Mutating a nanobody against an Imm1 family immunity protein

The surface that the nanobody covered was made largely of beta strands, with loops at their edges, and it offered a mixture of hydrophobic and charged side chains. It belonged to an Imm1 family immunity protein from Burkholderia. The structures were all computed, and every change in binding was judged from a model's assessment of the interface, never measured.

The target sequence: MYADDFDGENEVATLDELIEFLGRKPAFNANNFTLTFEDDGFPQLNIFSKDEIAVVYYMDAGENFVSQGRSREVAVETFYENKLGGEVKLAKSCVVAKDEAIEAAKQFFSTRKRPDVLSWDEL

The starting nanobody, 113 residues long: DVQLVESGGGLVQPGGSLRLSCAASESIFGIYPMAWYRQGPGEQRELVAVIIGSRIKNYADSVKGRFTISRDNAKNMVYLLMSNLRPEDTAVYYCNRGRRAPWGQGTQVTVSS

This is the structural model for those sequences.
Amino acid sequence: MYADDFDGENEVATLDELIEFLGRKPAFNANNFTLTFEDDGFPQLNIFSKDEIAVVYYMDAGENFVSQGRSREVAVETFYENKLGGEVKLAKSCVVAKDEAIEAAKQFFSTRKRPDVLSWDEL
Amino acid sequence: DVQLVESGGGLVQPGGSLRLSCAASESIFGIYPMAWYRQGPGEQRELVAVIIGSRIKNYADSVKGRFTISRDNAKNMVYLLMSNLRPEDTAVYYCNRGRRAPWGQGTQVTVSS
Repeated sequence: MYADDFDGENEVATLDELIEFLGRKPAFNANNFTLTFEDDGFPQLNIFSKDEIAVVYYMDAGENFVSQGRSREVAVETFYENKLGGEVKLAKSCVVAKDEAIEAAKQFFSTRKRPDVLSWDEL
Repeated sequence: DVQLVESGGGLVQPGGSLRLSCAASESIFGIYPMAWYRQGPGEQRELVAVIIGSRIKNYADSVKGRFTISRDNAKNMVYLLMSNLRPEDTAVYYCNRGRRAPWGQGTQVTVSS
């Protein structure tokens, strides 16, 4: 599986390698992961991670989904798209626990389909 | 809330090109996800393109390879470059931050010989 983060392009071949990779926090106690099996980058699981929280996107063939979290607060949470900063403001209603994002990534690795361990909102 | 105004629509021949613009009413600090949608006659509104941050882009299969989404945060602008237009691309085009946000009036694109 192709796996990108703040430090560039990688490949992961096992669930253990995936879990280790998803633990990386190169800057701001944060990362942005791009996970895909295909050279064109889709289907893709994209994970913004900061501290112990995340926002997850699943994107394929005109289908686009964002994780649905538990917060009902009308506010934003700041994430980062690169190790120099690049702030991305995401709705707090989309925020999930990092452990939930890791479980979603494991399911994507095994099935190559949209993980059902998360609730999703269609874009 | 940020108000969004679509422009750049018009009448174009098949195979032609248009660039749609989406102007935000106020400065957007940081990068919000932005999207283009379209609604054809008697059809449901469909997602056409999405941009998340500065680099994450995706498209509906029907427009992949022909349409390009981009943004200019300094100008509070989002763009949709449409190339090789077809009659089935005829629709009212909308930009939005998400399907649950208030909708603007859109901009009409008509592809006809």

Residues were numbered sequentially along each chain, without an antibody numbering scheme. At the start, the binder's CDR2 loop lay across the target's Phe48, Tyr57 and Met59, CDR1 sat by its Lys89 and Leu90, and CDR3 reached its C-terminus. Each mutant was built on the best design so far and compared with it.

Mutant 1. In the binder's CDR2, we changed glycine 53 to tyrosine and arginine 55 to glutamine. Gly53 had grazed the target's Glu81 and Val88, and Arg55 had hydrogen-bonded to the target's Asn32. Predicted affinity fell sharply, and no reliable binding pose emerged. An aromatic ring may have been too large for the space a glycine had occupied.

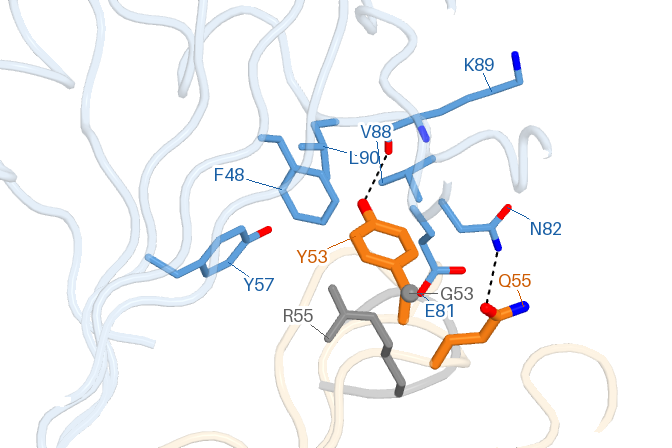
Glycine 53 to tyrosine and arginine 55 to glutamine near the target's Glu81 and Val88, with old side chains gray, new ones orange and target residues blue. Each close-up shows one of several predicted models, with close polar atoms joined by dashes; only those that persist from model to model count as bonds in the text.

Mutant 2. Also in CDR2, we took arginine 55 to histidine and tyrosine 59 to histidine. The arginine had bonded to the target's Asn32, and the tyrosine had made a backbone hydrogen bond with the target's Gly62. The result was a large fall in predicted affinity. The complex could not be modelled with confidence, though histidine plausibly lacked the reach and steady positive charge of arginine.

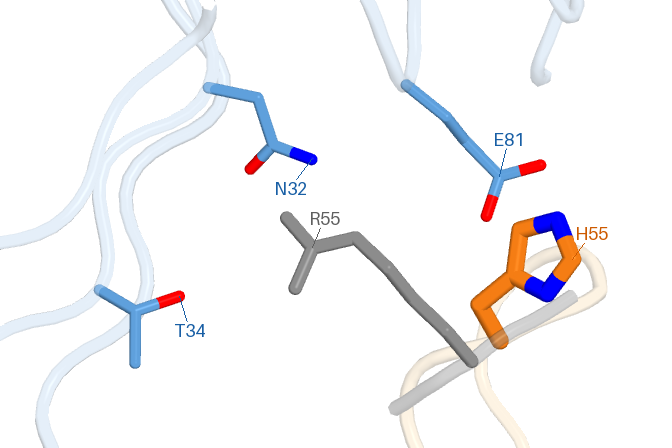
Arginine 55 to histidine, beside the target's Asn32, Thr34 and Glu81.

Mutant 3. Next came serine 54 to glutamate in CDR2 and arginine 99 to lysine in CDR3. Ser54 had held the target's Glu81 through both backbone and side chain, while Arg99 had rested against the target's Leu123. Predicted affinity fell. Glu54 kept only the backbone bond, although the binder's Arg55 added one to Glu81 and Lys99 formed a salt bridge with the target's Glu122. Trading a hydroxyl for a negative charge beside another glutamate probably outweighed those gains.

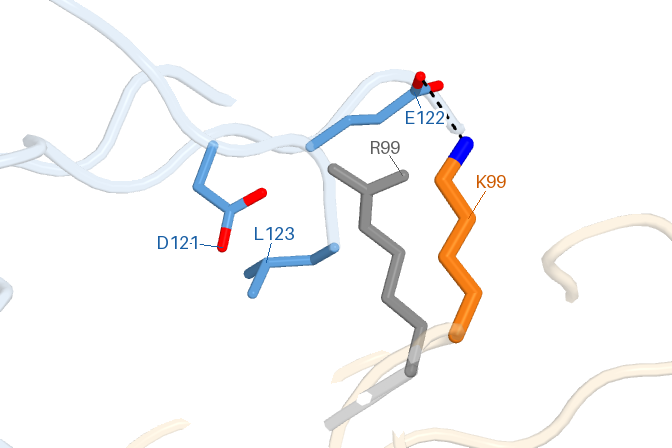
Arginine 99 to lysine, with the target's Asp121, Glu122 and Leu123.

Mutant 4. We paired serine 54 to alanine with arginine 99 to lysine, again altering the binder's contacts with the target's Glu81 and Leu123. This too lowered predicted affinity, and the pose was uncertain. Alanine brought no repelling charge, so the missing serine hydroxyl was a possible common cause, although the lysine was also shared with mutant 3.

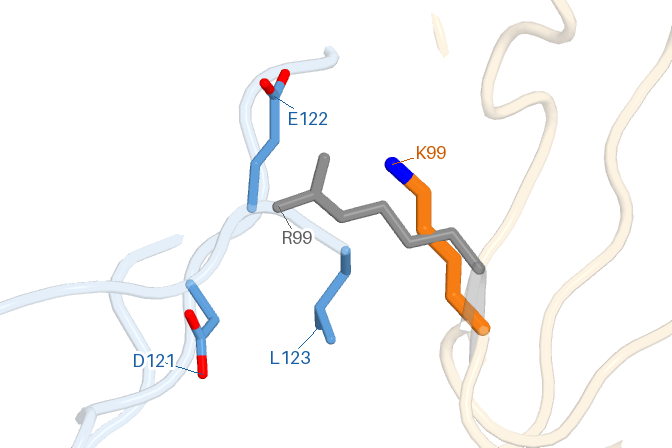
Arginine 99 to lysine, near the target's C-terminal Glu122 and Leu123.

Mutant 5. In CDR1, we changed phenylalanine 29 to tyrosine and glycine 30 to lysine. Phe29 had made no consistent contact, and Gly30 had just brushed the target's Lys89. Predicted affinity dropped steeply, leaving no dependable pose. A lysine placed next to the target's own lysine may have been repelled.

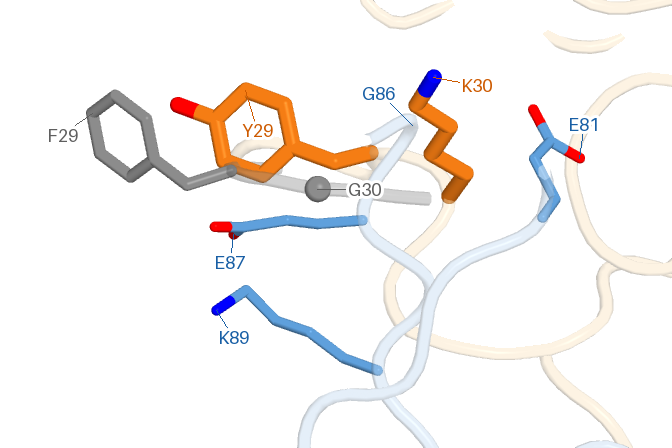
Phenylalanine 29 to tyrosine and glycine 30 to lysine, overlaid on the earlier pose near the target's Glu87 and Lys89.

Mutant 6. Back in CDR2, the mutations were glycine 53 to asparagine and asparagine 58 to glycine. Gly53 had lain close to the target's Glu81 and Val88. Asn58 had packed against the target's Phe42, Met59 and Asn64, and had hydrogen-bonded to the last of these. There was a fall in predicted affinity, with no trustworthy structure to inspect. Glycine could not have supplied those side-chain contacts, which seemed a likely cost.

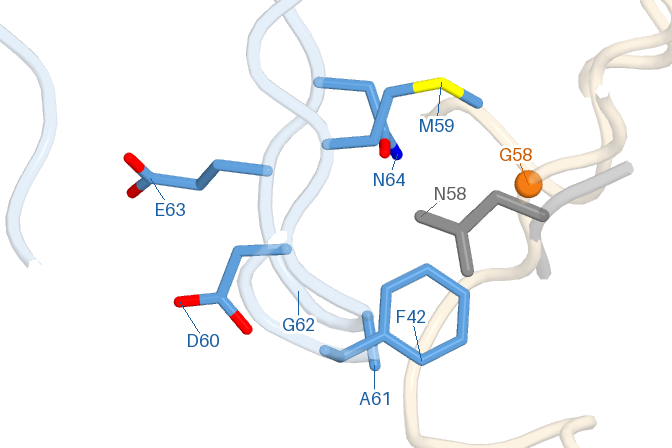
Asparagine 58 to glycine, among the target's Phe42, Met59 and Asn64.

Mutant 7. We returned to glycine 53 to tyrosine, now with arginine 55 to lysine, at the positions bordering the target's Val88 and bonding to its Asn32. Predicted affinity went down, and the pose was again unresolved. The loss was smaller than with glutamine in mutant 1, suggesting that a long, positive side chain suited position 55 better.

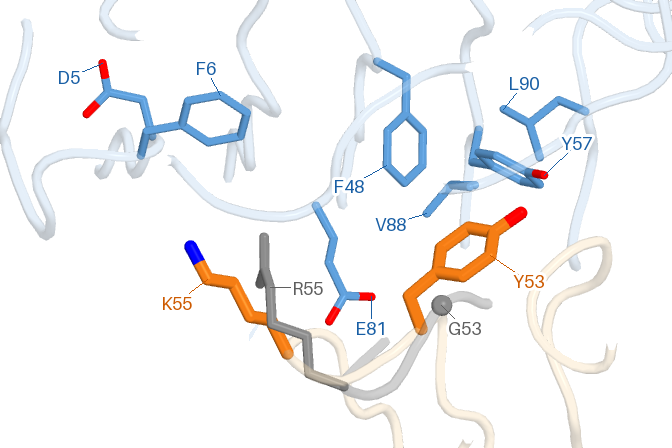
Glycine 53 to tyrosine and arginine 55 to lysine, with the target's Phe48, Tyr57, Glu81 and Val88.

Mutant 8. Here we changed tyrosine 32 to tryptophan in CDR1 and asparagine 58 to tyrosine in CDR2. The binder's Tyr32 had leaned on the target's Lys89, and Asn58 had sat among the target's Phe42, Met59 and Asn64. Predicted affinity fell a long way. No convincing complex appeared, and either larger ring could have crowded the interface.

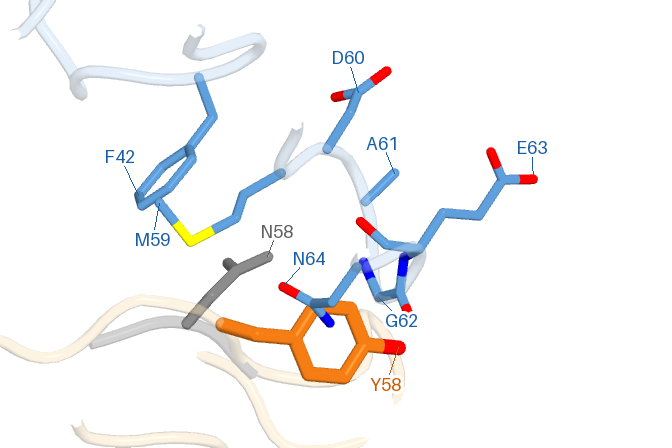
Asparagine 58 to tyrosine, overlaid on the earlier pose beside the target's Phe42, Met59 and Asn64.

Mutant 9. In CDR3, we took arginine 100 to serine and alanine 101 to glycine. Arg100 had formed a salt bridge with the target's Asp121, whereas Ala101 had no regular partner. Down went predicted affinity. Neither new residue held the target, and the binder shifted, gaining a framework contact between its Leu47 and the target's Gly62 but losing packing against the target's Lys89, Leu90 and Asn64. The salt bridge may therefore have helped position the whole nanobody.

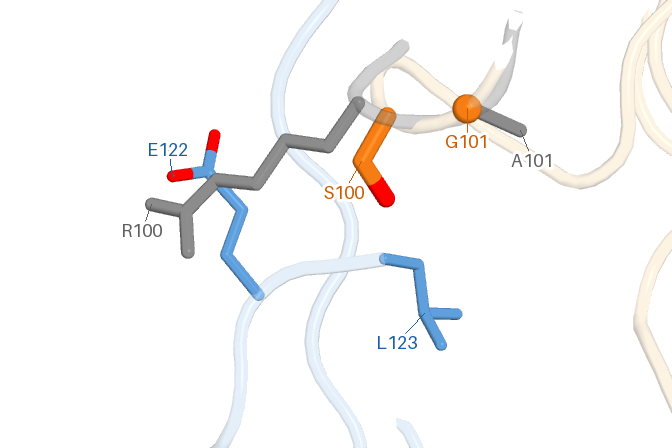
Arginine 100 to serine and alanine 101 to glycine, with both designs superimposed near the target's Glu122 and Leu123.

Mutant 10. We combined lysine 57 to leucine in CDR2 with arginine 100 to phenylalanine. Lys57 had only skimmed the target's Phe42, while Arg100 had paired with the target's Asp121. Predicted affinity declined, and the binder found no clear placement. Like serine, phenylalanine had no charge to offer the aspartate, which may explain both results.

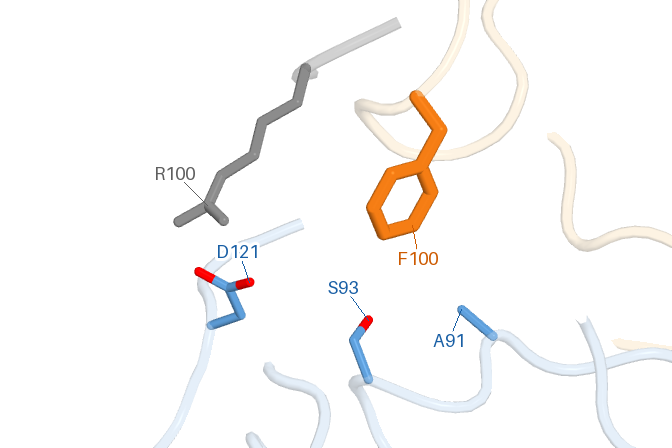
Arginine 100 to phenylalanine, overlaid on the earlier pose near the target's Asp121.

Mutant 11. Two CDR2 neighbours changed together, glycine 53 to leucine and serine 54 to glycine. The first had lightly touched the target's Glu81 and Val88, and the second had bonded twice to Glu81. A steep fall in predicted affinity followed, without a credible pose. Added bulk at 53 and the lost hydroxyl at 54 were both plausible causes.

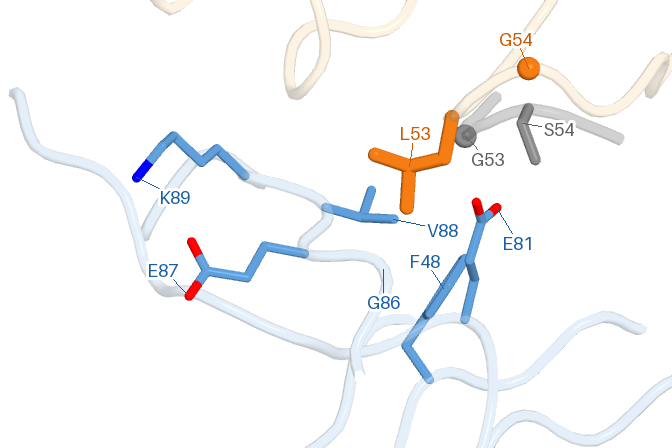
Glycine 53 to leucine and serine 54 to glycine, overlaid on the earlier pose by the target's Glu81 and Val88.

Mutant 12. We tried glycine 30 to histidine, at the fringe of the target's Lys89, with arginine 55 to lysine, at the hydrogen bond to the target's Asn32. Predicted affinity came out lower. The pose was too uncertain to explain why, but keeping a positive charge at 55 had not been enough to preserve this pair's modelled binding.

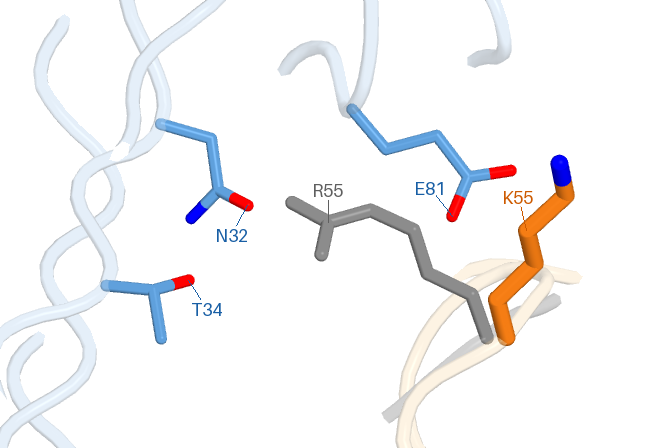
Arginine 55 to lysine, overlaid on the earlier pose near the target's Asn32 and Glu81.

Mutant 13. The next pair was tyrosine 32 to glutamate and lysine 57 to arginine. The binder's Tyr32 had packed against the target's Lys89, and Lys57 had made marginal contact with the target's Phe42. Predicted affinity fell heavily, and no pose could be trusted. Opposite charges might have been expected to attract, but an acid at position 32 may have been badly placed for Lys89.

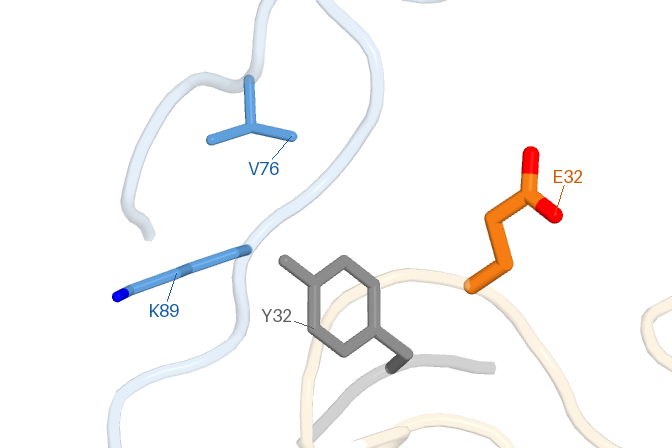
Tyrosine 32 to glutamate, with the target's Val76 and Lys89.

Mutant 14. In CDR1, we changed glycine 30 to aspartate and tyrosine 32 to asparagine. Both old residues had faced the target's Lys89, the glycine faintly and the tyrosine by packing against it. Predicted affinity rose sharply, and this replaced the starting nanobody as the best design so far. Asp30 packed against Lys89 and formed a salt bridge with it, while the binder's new Asn32 bonded to the Lys89 backbone and touched the target's Leu90. The binder's Ile31 gave up its backbone bond to Lys89, its Pro33 moved from Leu90 to the target's Leu123, and its Asn58 bonded to the backbone of the target's Asp60. Engaging both the charge and the backbone of the lysine probably helped, though neither mutation was tested alone.

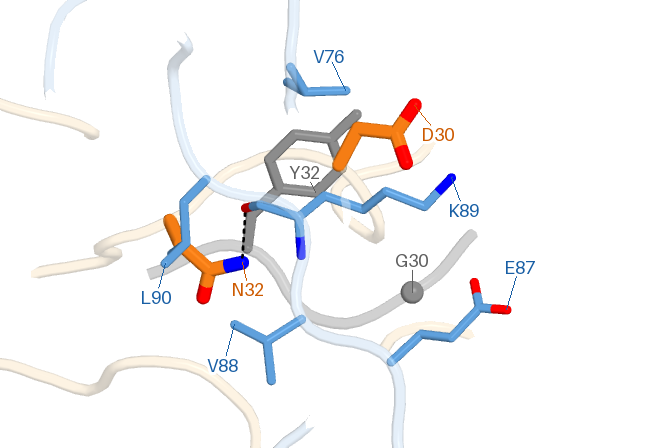
Glycine 30 to aspartate and tyrosine 32 to asparagine, beside the target's Val76, Lys89 and Leu90.

Mutant 15. Keeping Asp30 and Asn32, we made serine 54 to glycine and isoleucine 56 to proline in CDR2. Ser54 had bonded to the target's Glu81, and Ile56 had covered the target's Phe48 and Met59. The fall in predicted affinity was large. Gly54 retained only the backbone bond, and Pro56 made no lasting contact. The binder moved, bringing its Pro33 onto the target's Tyr57 and pulling its Asn32 off the target's Lys89 and Leu90. Proline probably bent the loop and left the hydrophobic patch poorly covered.

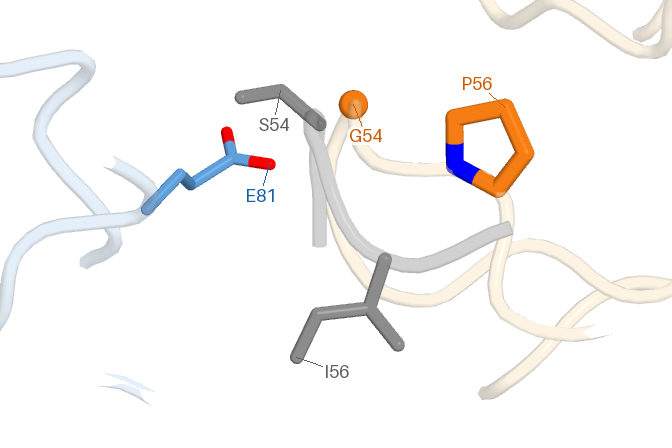
Serine 54 to glycine and isoleucine 56 to proline, with both designs superimposed near the target's Glu81.

Mutant 16. We then made proline 33 to phenylalanine in CDR1 and arginine 55 to histidine. Pro33 had rested on the target's Leu123, and Arg55 by now lay against the target's Glu81 and bonded to its backbone. Predicted affinity plunged. Phe33 reached the target's Asn64 as well as Leu123, but His55 scarcely met Glu81, and the binder's Asn32 swapped its bond with the Lys89 backbone for one with the target's Tyr57. The ring may have displaced CDR1, while histidine again seemed a poor substitute for arginine.

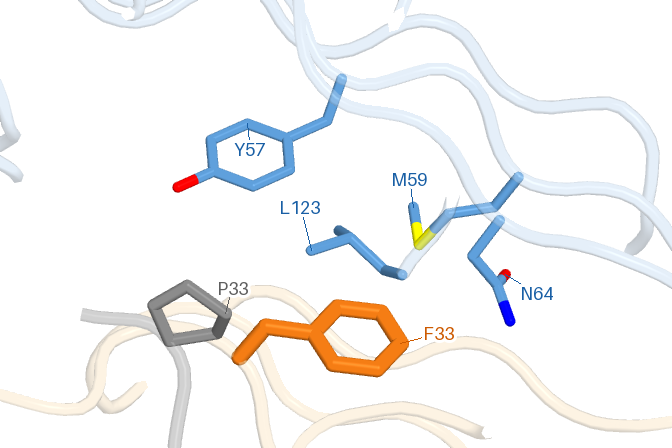
Proline 33 to phenylalanine, among the target's Tyr57, Met59, Asn64 and Leu123.

Mutant 17. We changed isoleucine 56 to leucine and arginine 99 to lysine. Ile56 had lain on the target's Phe48 and Met59, and Arg99 had packed against the target's Leu123 and bonded to its backbone. Predicted affinity rose, so both mutations joined the best design so far. Leu56 kept the old contacts and added the target's Asn46 and Tyr57, Lys99 formed a salt bridge with the target's Glu122, and Arg55 gained a backbone bond to Glu81. Some contacts lapsed, including the binder's Ile52 with Met59. Leucine, branching farther from the backbone, may have fitted the patch better. Lys99 had also appeared in two mutants that lost ground, so its own contribution remained unclear.

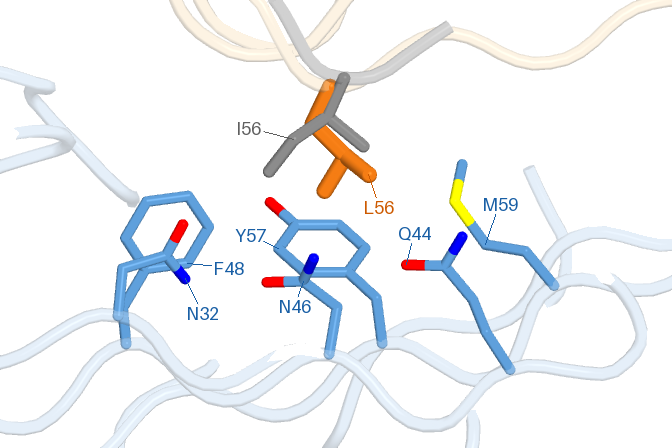
Isoleucine 56 to leucine, against the target's Asn46, Phe48, Tyr57 and Met59.

Mutant 18. From that design, we took aspartate 30 to asparagine and tyrosine 59 to glutamate. Asp30 had packed against the target's Val76 and Lys89, while Tyr59 had only grazed the target's Ala61 and Gly62. Predicted affinity fell markedly. Asn30 hardly touched its two partners, and Glu59 had no consistent contact. Losing the negative charge near Lys89 could have mattered, as could placing a new one near the target's acidic Asp60 and Glu63.

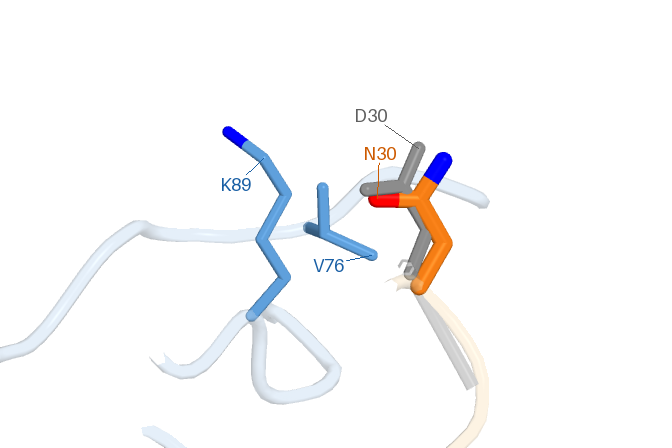
Aspartate 30 to asparagine, next to the target's Val76 and Lys89.

The best design overall was mutant 17, carrying Asp30, Asn32, Leu56 and Lys99. Its predicted affinity was far above that of the start, and its interface was modelled with confidence.

The final sequence: DVQLVESGGGLVQPGGSLRLSCAASESIFDINPMAWYRQGPGEQRELVAVIIGSRLKNYADSVKGRFTISRDNAKNMVYLLMSNLRPEDTAVYYCNRGKRAPWGQGTQVTVSS

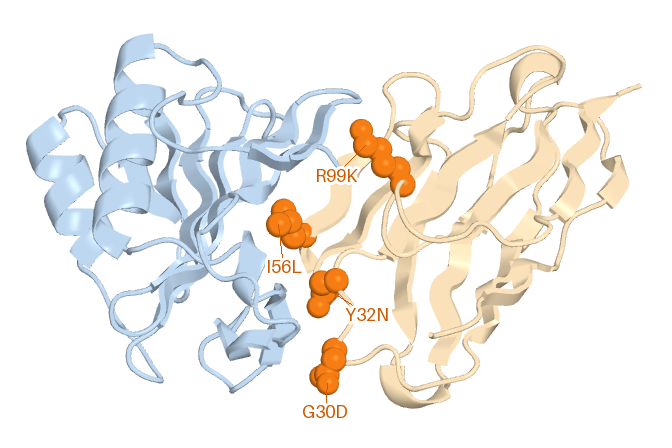
The whole final complex, with the target pale blue, the binder pale orange and the side chains that differ from the start as orange spheres.

So what did this target want from a binder? Since the mutations came in pairs, each preference was an inference. In CDR1, the predictions favored aspartate at 30 with asparagine at 32, set against the side chain and backbone of the target's Lys89, although the final model showed Asp30 packing there without its earlier salt bridge. In CDR2, they favored aliphatic residues, Ile52 and Leu56, over the target's Phe48 and Tyr57, along with Ser54 and Arg55 to hold its Glu81 and Asn58 to meet its Phe42 and Asn64. In CDR3, they favored positive charges, with Arg100 facing the target's Asp121 and Lys99 its Glu122.

The predictions argued against adding a side chain at Gly53, removing the hydroxyl at 54, replacing either Arg55 or Arg100, or putting proline at 56. They also disfavored lysine or histidine at 30, tryptophan or glutamate at 32, aromatic rings at 33 or 58, and histidine or glutamate in place of Tyr59.